Student: The target is an SCP2 domain-containing protein: MAIDLKKFIEFVREDFEFKRETRYLNGILKCDFPTRSVALHFEDGTLLKVEEAEYDDDKCTIVIRGTGSQWEALLQHKPLPFYQCLQSSNIKHGLYLSSNNETFAYLPALNRMTTLMRNARSEGAAA

The starting nanobody binder, numbered sequentially, is: QVQLQESGGGLVQAGGSLRLSCAASGQTFSDYDMGWFRQAPGKEREFVALIGWVSGKTYYADSVQGRFTISRDNAETTVYLQMNSLKPEDTAVYYCAATNYLPYDKAKYYDYWGQGTQVTVSS

Folding the sequences together gives this model.
Amino acid sequence: MAIDLKKFIEFVREDFEFKRETRYLNGILKCDFPTRSVALHFEDGTLLKVEEAEYDDDKCTIVIRGTGSQWEALLQHKPLPFYQCLQSSNIKHGLYLSSNNETFAYLPALNRMTTLMRNARSEGAAA
Amino acid sequence: QVQLQESGGGLVQAGGSLRLSCAASGQTFSDYDMGWFRQAPGKEREFVALIGWVSGKTYYADSVQGRFTISRDNAETTVYLQMNSLKPEDTAVYYCAATNYLPYDKAKYYDYWGQGTQVTVSS
């Protein structure tokens, strides 16, 4: 399962809904995959940078972490049962979401982000 | 490190055209979007155009939309700015620049800069 990071960056740059839903976010949104992490850097609602980098959880505003199977189930074109959103993925399947006010306040943005990640998968990574 | 070198500047009459080139060399510039800024005497550098590396999507300042075209030759690692219907207010030093930041319309988001090439548009 692979996300084309450059394609994902283009999608988040252009996405009006994601920009609207993150308009007050500050700090690092970290997405942890088994072999790599993707960090989105926000300053006063402006997404400055998306990079493949490791940050300790305590330096991140929001953390999403899953196994390879959980990420695959969430990001395939037709998500598996109870993987349609991050909240159900967390509640029913144990996908980790940081447990703080920022994570809950930005759930719509986080779910939009998973849609953009799904659209940025390599063509060879079919479901 | 990315190294940038502009060329193609000069003197041109209003209504005329020029094509600027920016040759990029050095490490891993494929991770960078490429763009153009300009600076008139006594003014700050202002955004002109950006081309995204992956999609080739282009972005323009309102003042040049429809008149300028940015393009990229990946085989040559060169970015071009075709400037048509030039006006005296287009007179400036034009700078090639590179960024890996998502916002693109302010100079503070660009890590690498060329030396600049003068464009002068006479009436």

Tutor: All structures and binding effects here are predictions, so experiments might show something different.

Student: Does the first step, S30->D, S55->N and Y109->R in the binder, help, hurt or change nothing?

Tutor: It is predicted to hurt. Binder S55 starts out hydrogen-bonded to target E10, while S30 and Y109 only graze target K6 and L48. The variant has no reliable placement, and no single substitution can be blamed. The starting design remains our baseline.

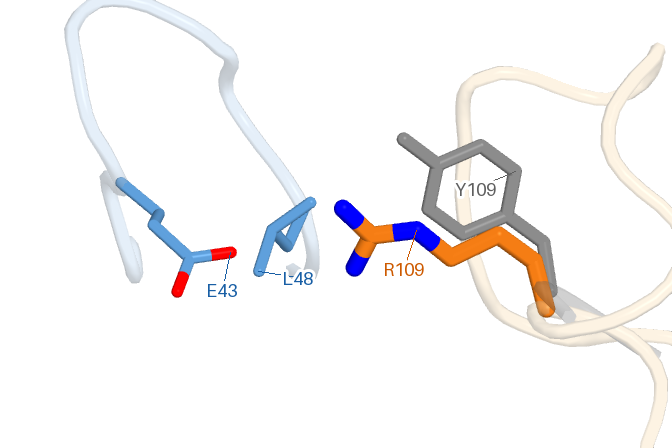
Y109->R is overlaid on the earlier pose near target E43 and L48, with the old side chain gray, the new one orange and target residues blue. Throughout, dashed lines are the polar contacts of just the one model drawn; some don't hold up in repeat predictions, and the text doesn't count them.

Student: Could L102->W weaken the interaction?

Tutor: Yes, weaker binding is expected. L102, in the binder's CDR3 loop, nestles against target I9, R13 and the strand from L47 to V50, with backbone hydrogen bonds to R13 and L48. Tryptophan leaves the binding mode uncertain, perhaps because it is too bulky.

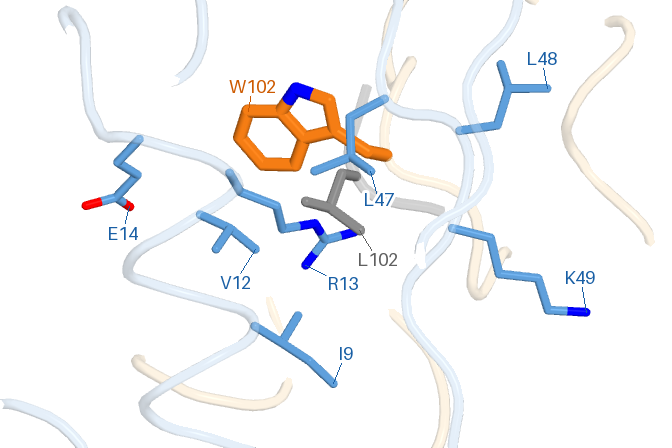
L102->W is shown among target I9, R13 and L47 to K49.

Student: How does L102->K bind compared with the baseline?

Tutor: More weakly, by prediction, with no dependable fit. Lysine would presumably put a positive charge among nonpolar side chains and beside target R13, itself positive.

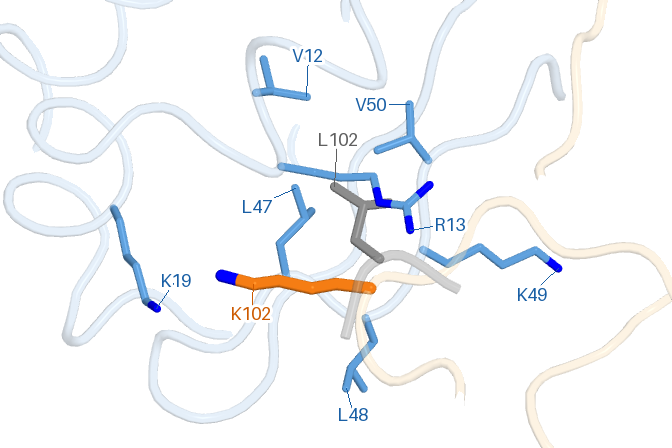
L102->K appears with target V12, R13 and L47 to V50.

Student: How do you rate S30->F, D31->W and D33->Y together?

Tutor: They are computed to hurt. In CDR1, D31 and D33 form salt bridges with target K6 and R13. Aromatic rings cannot replace those charges, which may be why no clear complex emerges, though the added bulk could also matter.

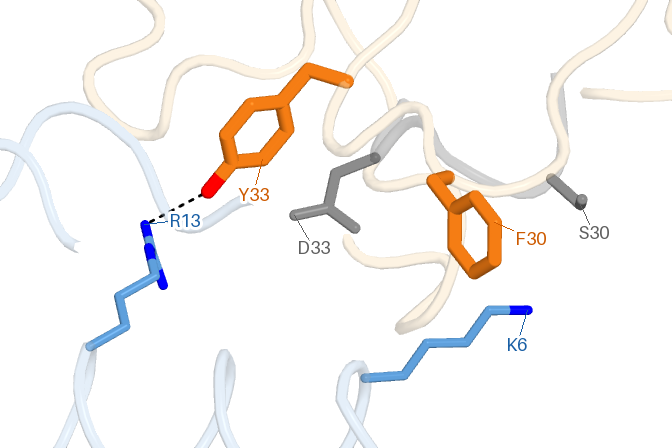
D33->Y and S30->F are drawn with target K6 and R13.

Student: Could L102->V weaken binding?

Tutor: Unlikely; predicted binding is far stronger, and this becomes the baseline. Valine keeps both backbone hydrogen bonds and still meets target I9 and L47 to K49, giving up packing against R13 and V50. Binder Y59 and Y104 now lean on target R13, and D31 gains a backbone hydrogen bond to target K6, though Y59 loses its bond to target E14. The smaller side chain may let its neighbors settle closer.

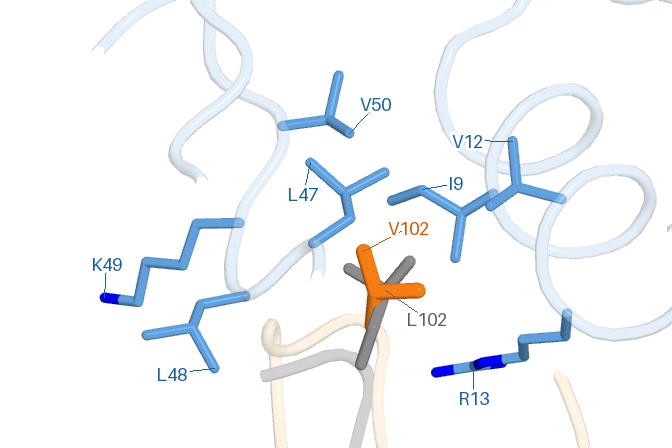
L102->V is shown among target I9, R13 and L47 to V50.

Student: How does M34->I compare with that baseline?

Tutor: Its modelled binding is about the same. Neither side chain at this CDR1 position makes lasting contact with the target, so little change is plausible. M34 stays.

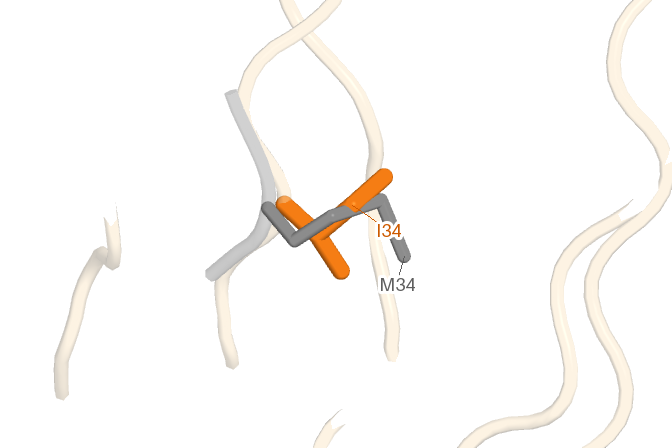
M34->I has no target residue near enough to draw.

Student: Do D31->E, L50->Q and Y104->Q help, hurt or neither?

Tutor: They are predicted to hurt badly. In the baseline, D31 bonds to target K6, while L50 brushes target R13 and Y104 rests against it. The variant cannot be placed reliably. Disturbing the surroundings of that arginine is one possible cause, but the three effects are not separated.

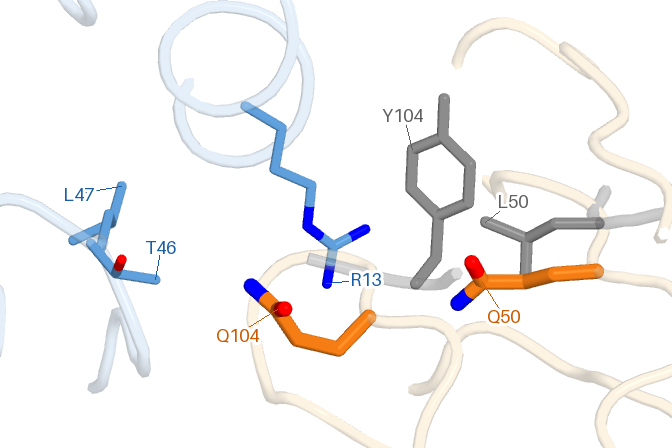
Y104->Q and L50->Q appear with target R13, T46 and L47.

Student: Could Y101->D weaken the interaction?

Tutor: Yes, that is the prediction. Binder Y101 lies against target L48 and K49. Aspartate keeps the backbone hydrogen bond to target R13 and adds a salt bridge to K49, but loses the packing. The ring's broad surface seems worth more than a charge pair here.

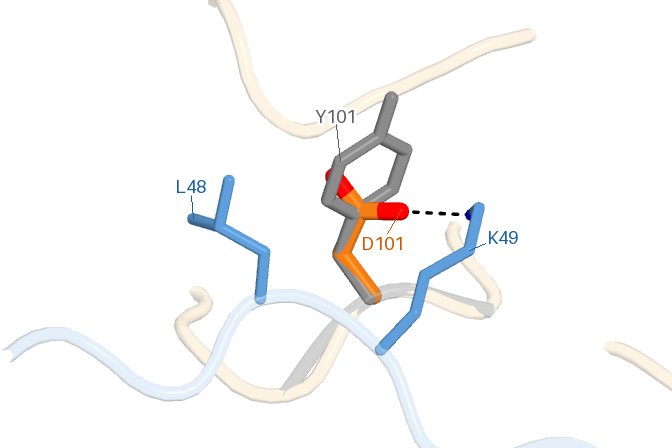
Y101->D is drawn beside target L48 and K49.

Student: Describe how Y104->K binds relative to the baseline.

Tutor: Far more weakly in the model, with no settled arrangement on the target. An aromatic ring suits the flat, positive end of target R13, whereas lysine probably removes that packing and repels it.

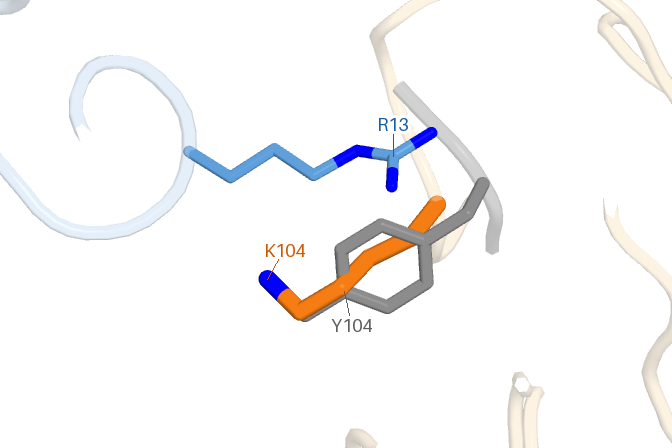
Y104->K is shown beside target R13.

Student: How would you rate S30->E, P103->T and Y104->A?

Tutor: As very harmful to predicted binding. Binder S30 hardly reaches target K6, but P103 contacts target L48 and Y104 contacts target R13. The new contacts are uncertain. Losing the ring at 104 would fit the previous step, although losing proline's rigidity may contribute.

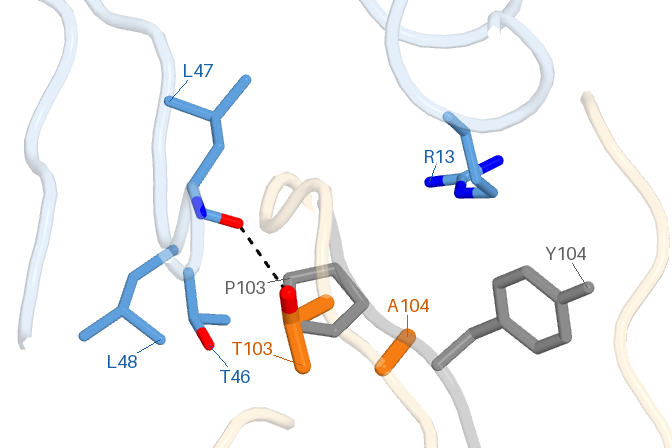
P103->T and Y104->A appear with target R13 and T46 to L48.

Student: Might S30->K, Y59->L and P103->T loosen the interaction?

Tutor: Yes, a large loss is expected, and no trustworthy complex forms. This step alters the packing of binder Y59 against target R13 and of P103 against target L48, and would put a positive charge near target K6. Any of these could matter.

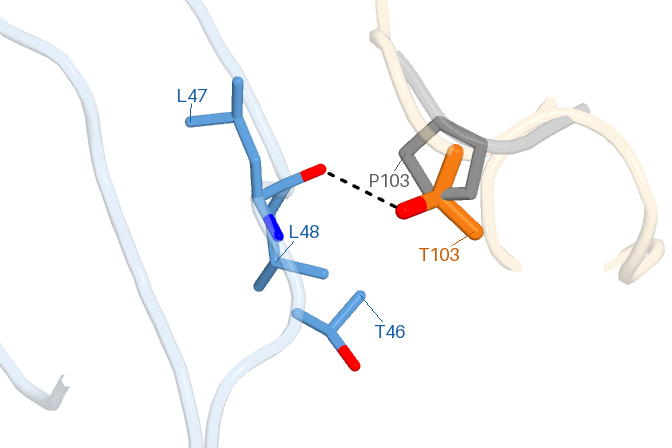
P103->T is drawn with target T46, L47 and L48.

Student: How does Y32->F bind next to the baseline?

Tutor: About equally, as computed. Either ring at this CDR1 position only skims target K6, suggesting that the hydroxyl adds little. Y32 is retained.

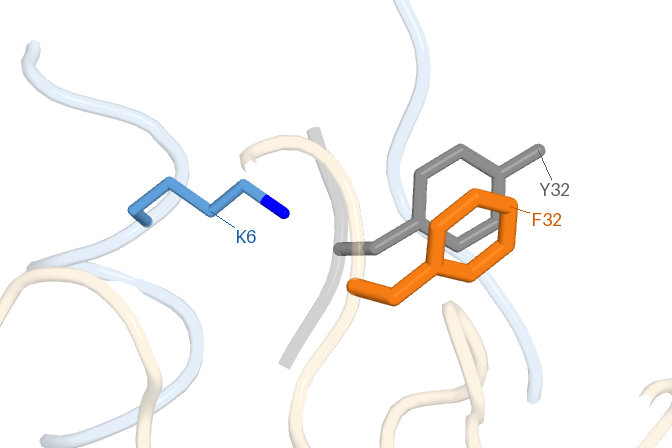
Y32->F is shown near target K6.

Student: Are G52->V, S55->F and V102->T helpful, harmful or neutral?

Tutor: Very harmful, according to the prediction, and the binder's position becomes unclear. G52 has no regular target contact, but valine could crowd its CDR2 loop. Phenylalanine lacks the hydroxyl S55 offers target E10, and threonine brings polarity to where V102 meets target I9 and L47. Their individual shares are unknown.

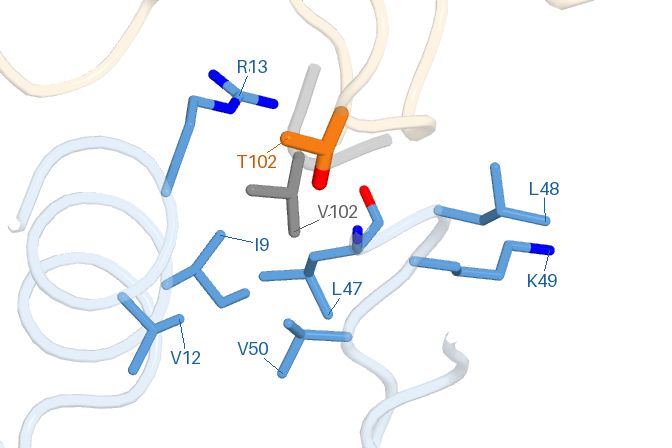
V102->T appears among target I9, R13 and L47 to V50.

Student: Could V102->I weaken binding?

Tutor: Yes, modelled binding is weaker. Isoleucine keeps both backbone hydrogen bonds but packs against target R13 in place of I9. Binder S55 and Y59 gain hydrogen bonds to target E10 and E14, while D31 loses its backbone bond to target K6. Since leucine also trails valine, one extra carbon may be too much here.

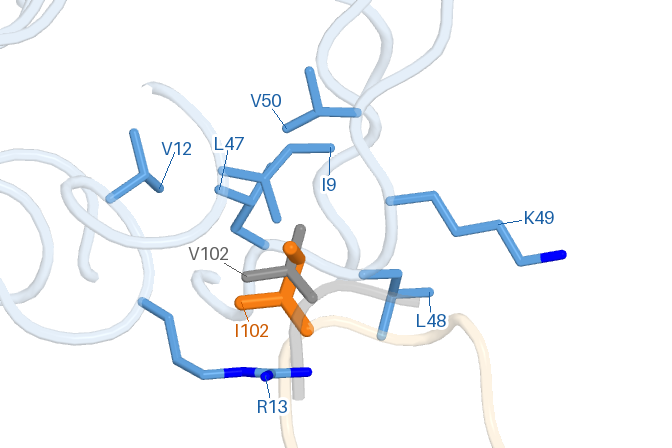
V102->I is drawn among target I9, R13 and L47 to V50.

Student: How does L50->F compare with the baseline?

Tutor: Its expected affinity is similar. Phenylalanine turns a glancing contact with target R13 into real packing, and binder Y59 regains its hydrogen bond to target E14. The contacts don't explain why this brings no benefit. L50 stays.

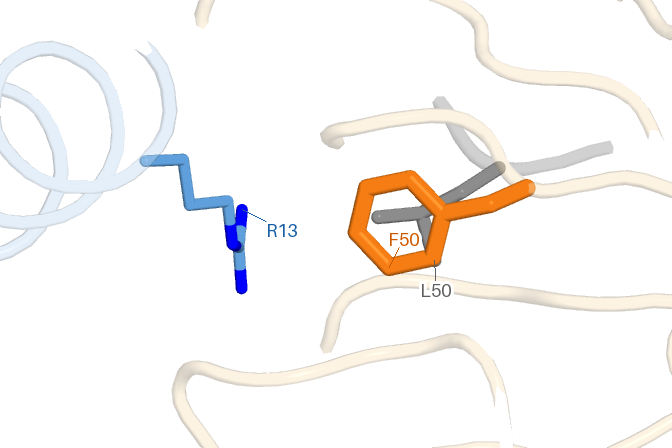
L50->F is shown beside target R13.

Student: Do V54->G, S55->H and A107->P help, hurt or make no difference?

Tutor: They are predicted to help greatly, and all three enter the baseline. In CDR2, H55 trades serine's hydrogen bond to target E10 for one to D4, and lies against K7 and E10 on the target helix. G54 gives up valine's contact with target K6, where binder W53 now packs and D31 loses its backbone bond. Position 107 has no steady target contact before or after. Histidine's larger, polar ring is a plausible cause, but glycine and proline may also reshape their loops.

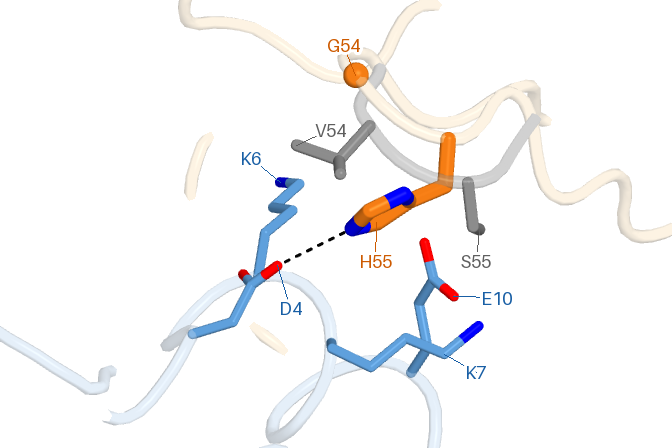
S55->H and V54->G appear with target D4, K6, K7 and E10.

Student: Could W53->G, G54->V and Y101->N weaken the interaction?

Tutor: Yes, predicted binding falls sharply, with no credible placement. The step removes two binder rings, W53 against target K6 and Y101 against target L48 and K49. Lost packing is a reasonable inference, though restoring valine beside H55 might also interfere.

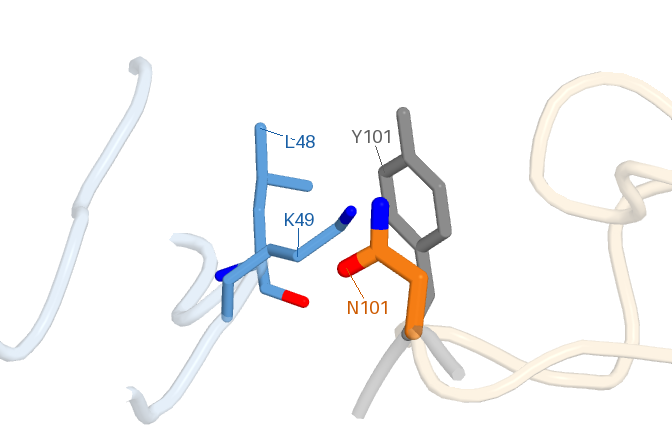
Y101->N is overlaid on the earlier pose beside target L48 and K49.

Student: Which design comes out best overall?

Tutor: The one carrying V54->G, S55->H, L102->V and A107->P. It is predicted to bind far better than the start, with a confidently modelled interface: QVQLQESGGGLVQAGGSLRLSCAASGQTFSDYDMGWFRQAPGKEREFVALIGWGHGKTYYADSVQGRFTISRDNAETTVYLQMNSLKPEDTAVYYCAATNYVPYDKPKYYDYWGQGTQVTVSS

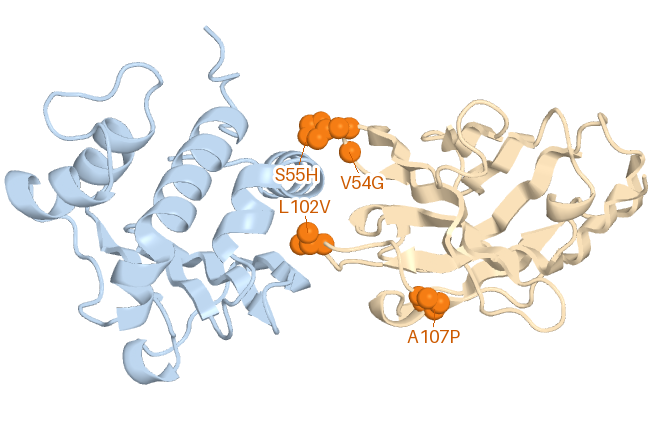
The final complex shows the target in pale blue and the binder in pale orange, with side chains that differ from the start as orange spheres.

Student: What does this target want from a binder?

Tutor: Along the target strand from T46 to K49, the predictions favor a closely fitted CDR3. Position 102 prefers compact, nonpolar valine, which also reaches target I9 and makes backbone hydrogen bonds to L48 and R13. It is flanked by an aromatic ring at 101 and proline at 103, while binder N100 hydrogen-bonds to target K49.

Along the target helix, they favor rings and complementary charges. Binder Y59 and Y104 pack against target R13, and W53 against target K6. Binder D33 pairs with both of those positive residues, and K57 with target E14. Histidine at 55, in the company of G54 and P107, extends the interface to target D4 and K7.

They disfavor larger or positively charged side chains at 102, and trading the rings at 101 or 104 for charges. Conservative substitutions at 32 and 34 offer little, and an added salt bridge or hydrogen bond does not by itself improve predicted binding.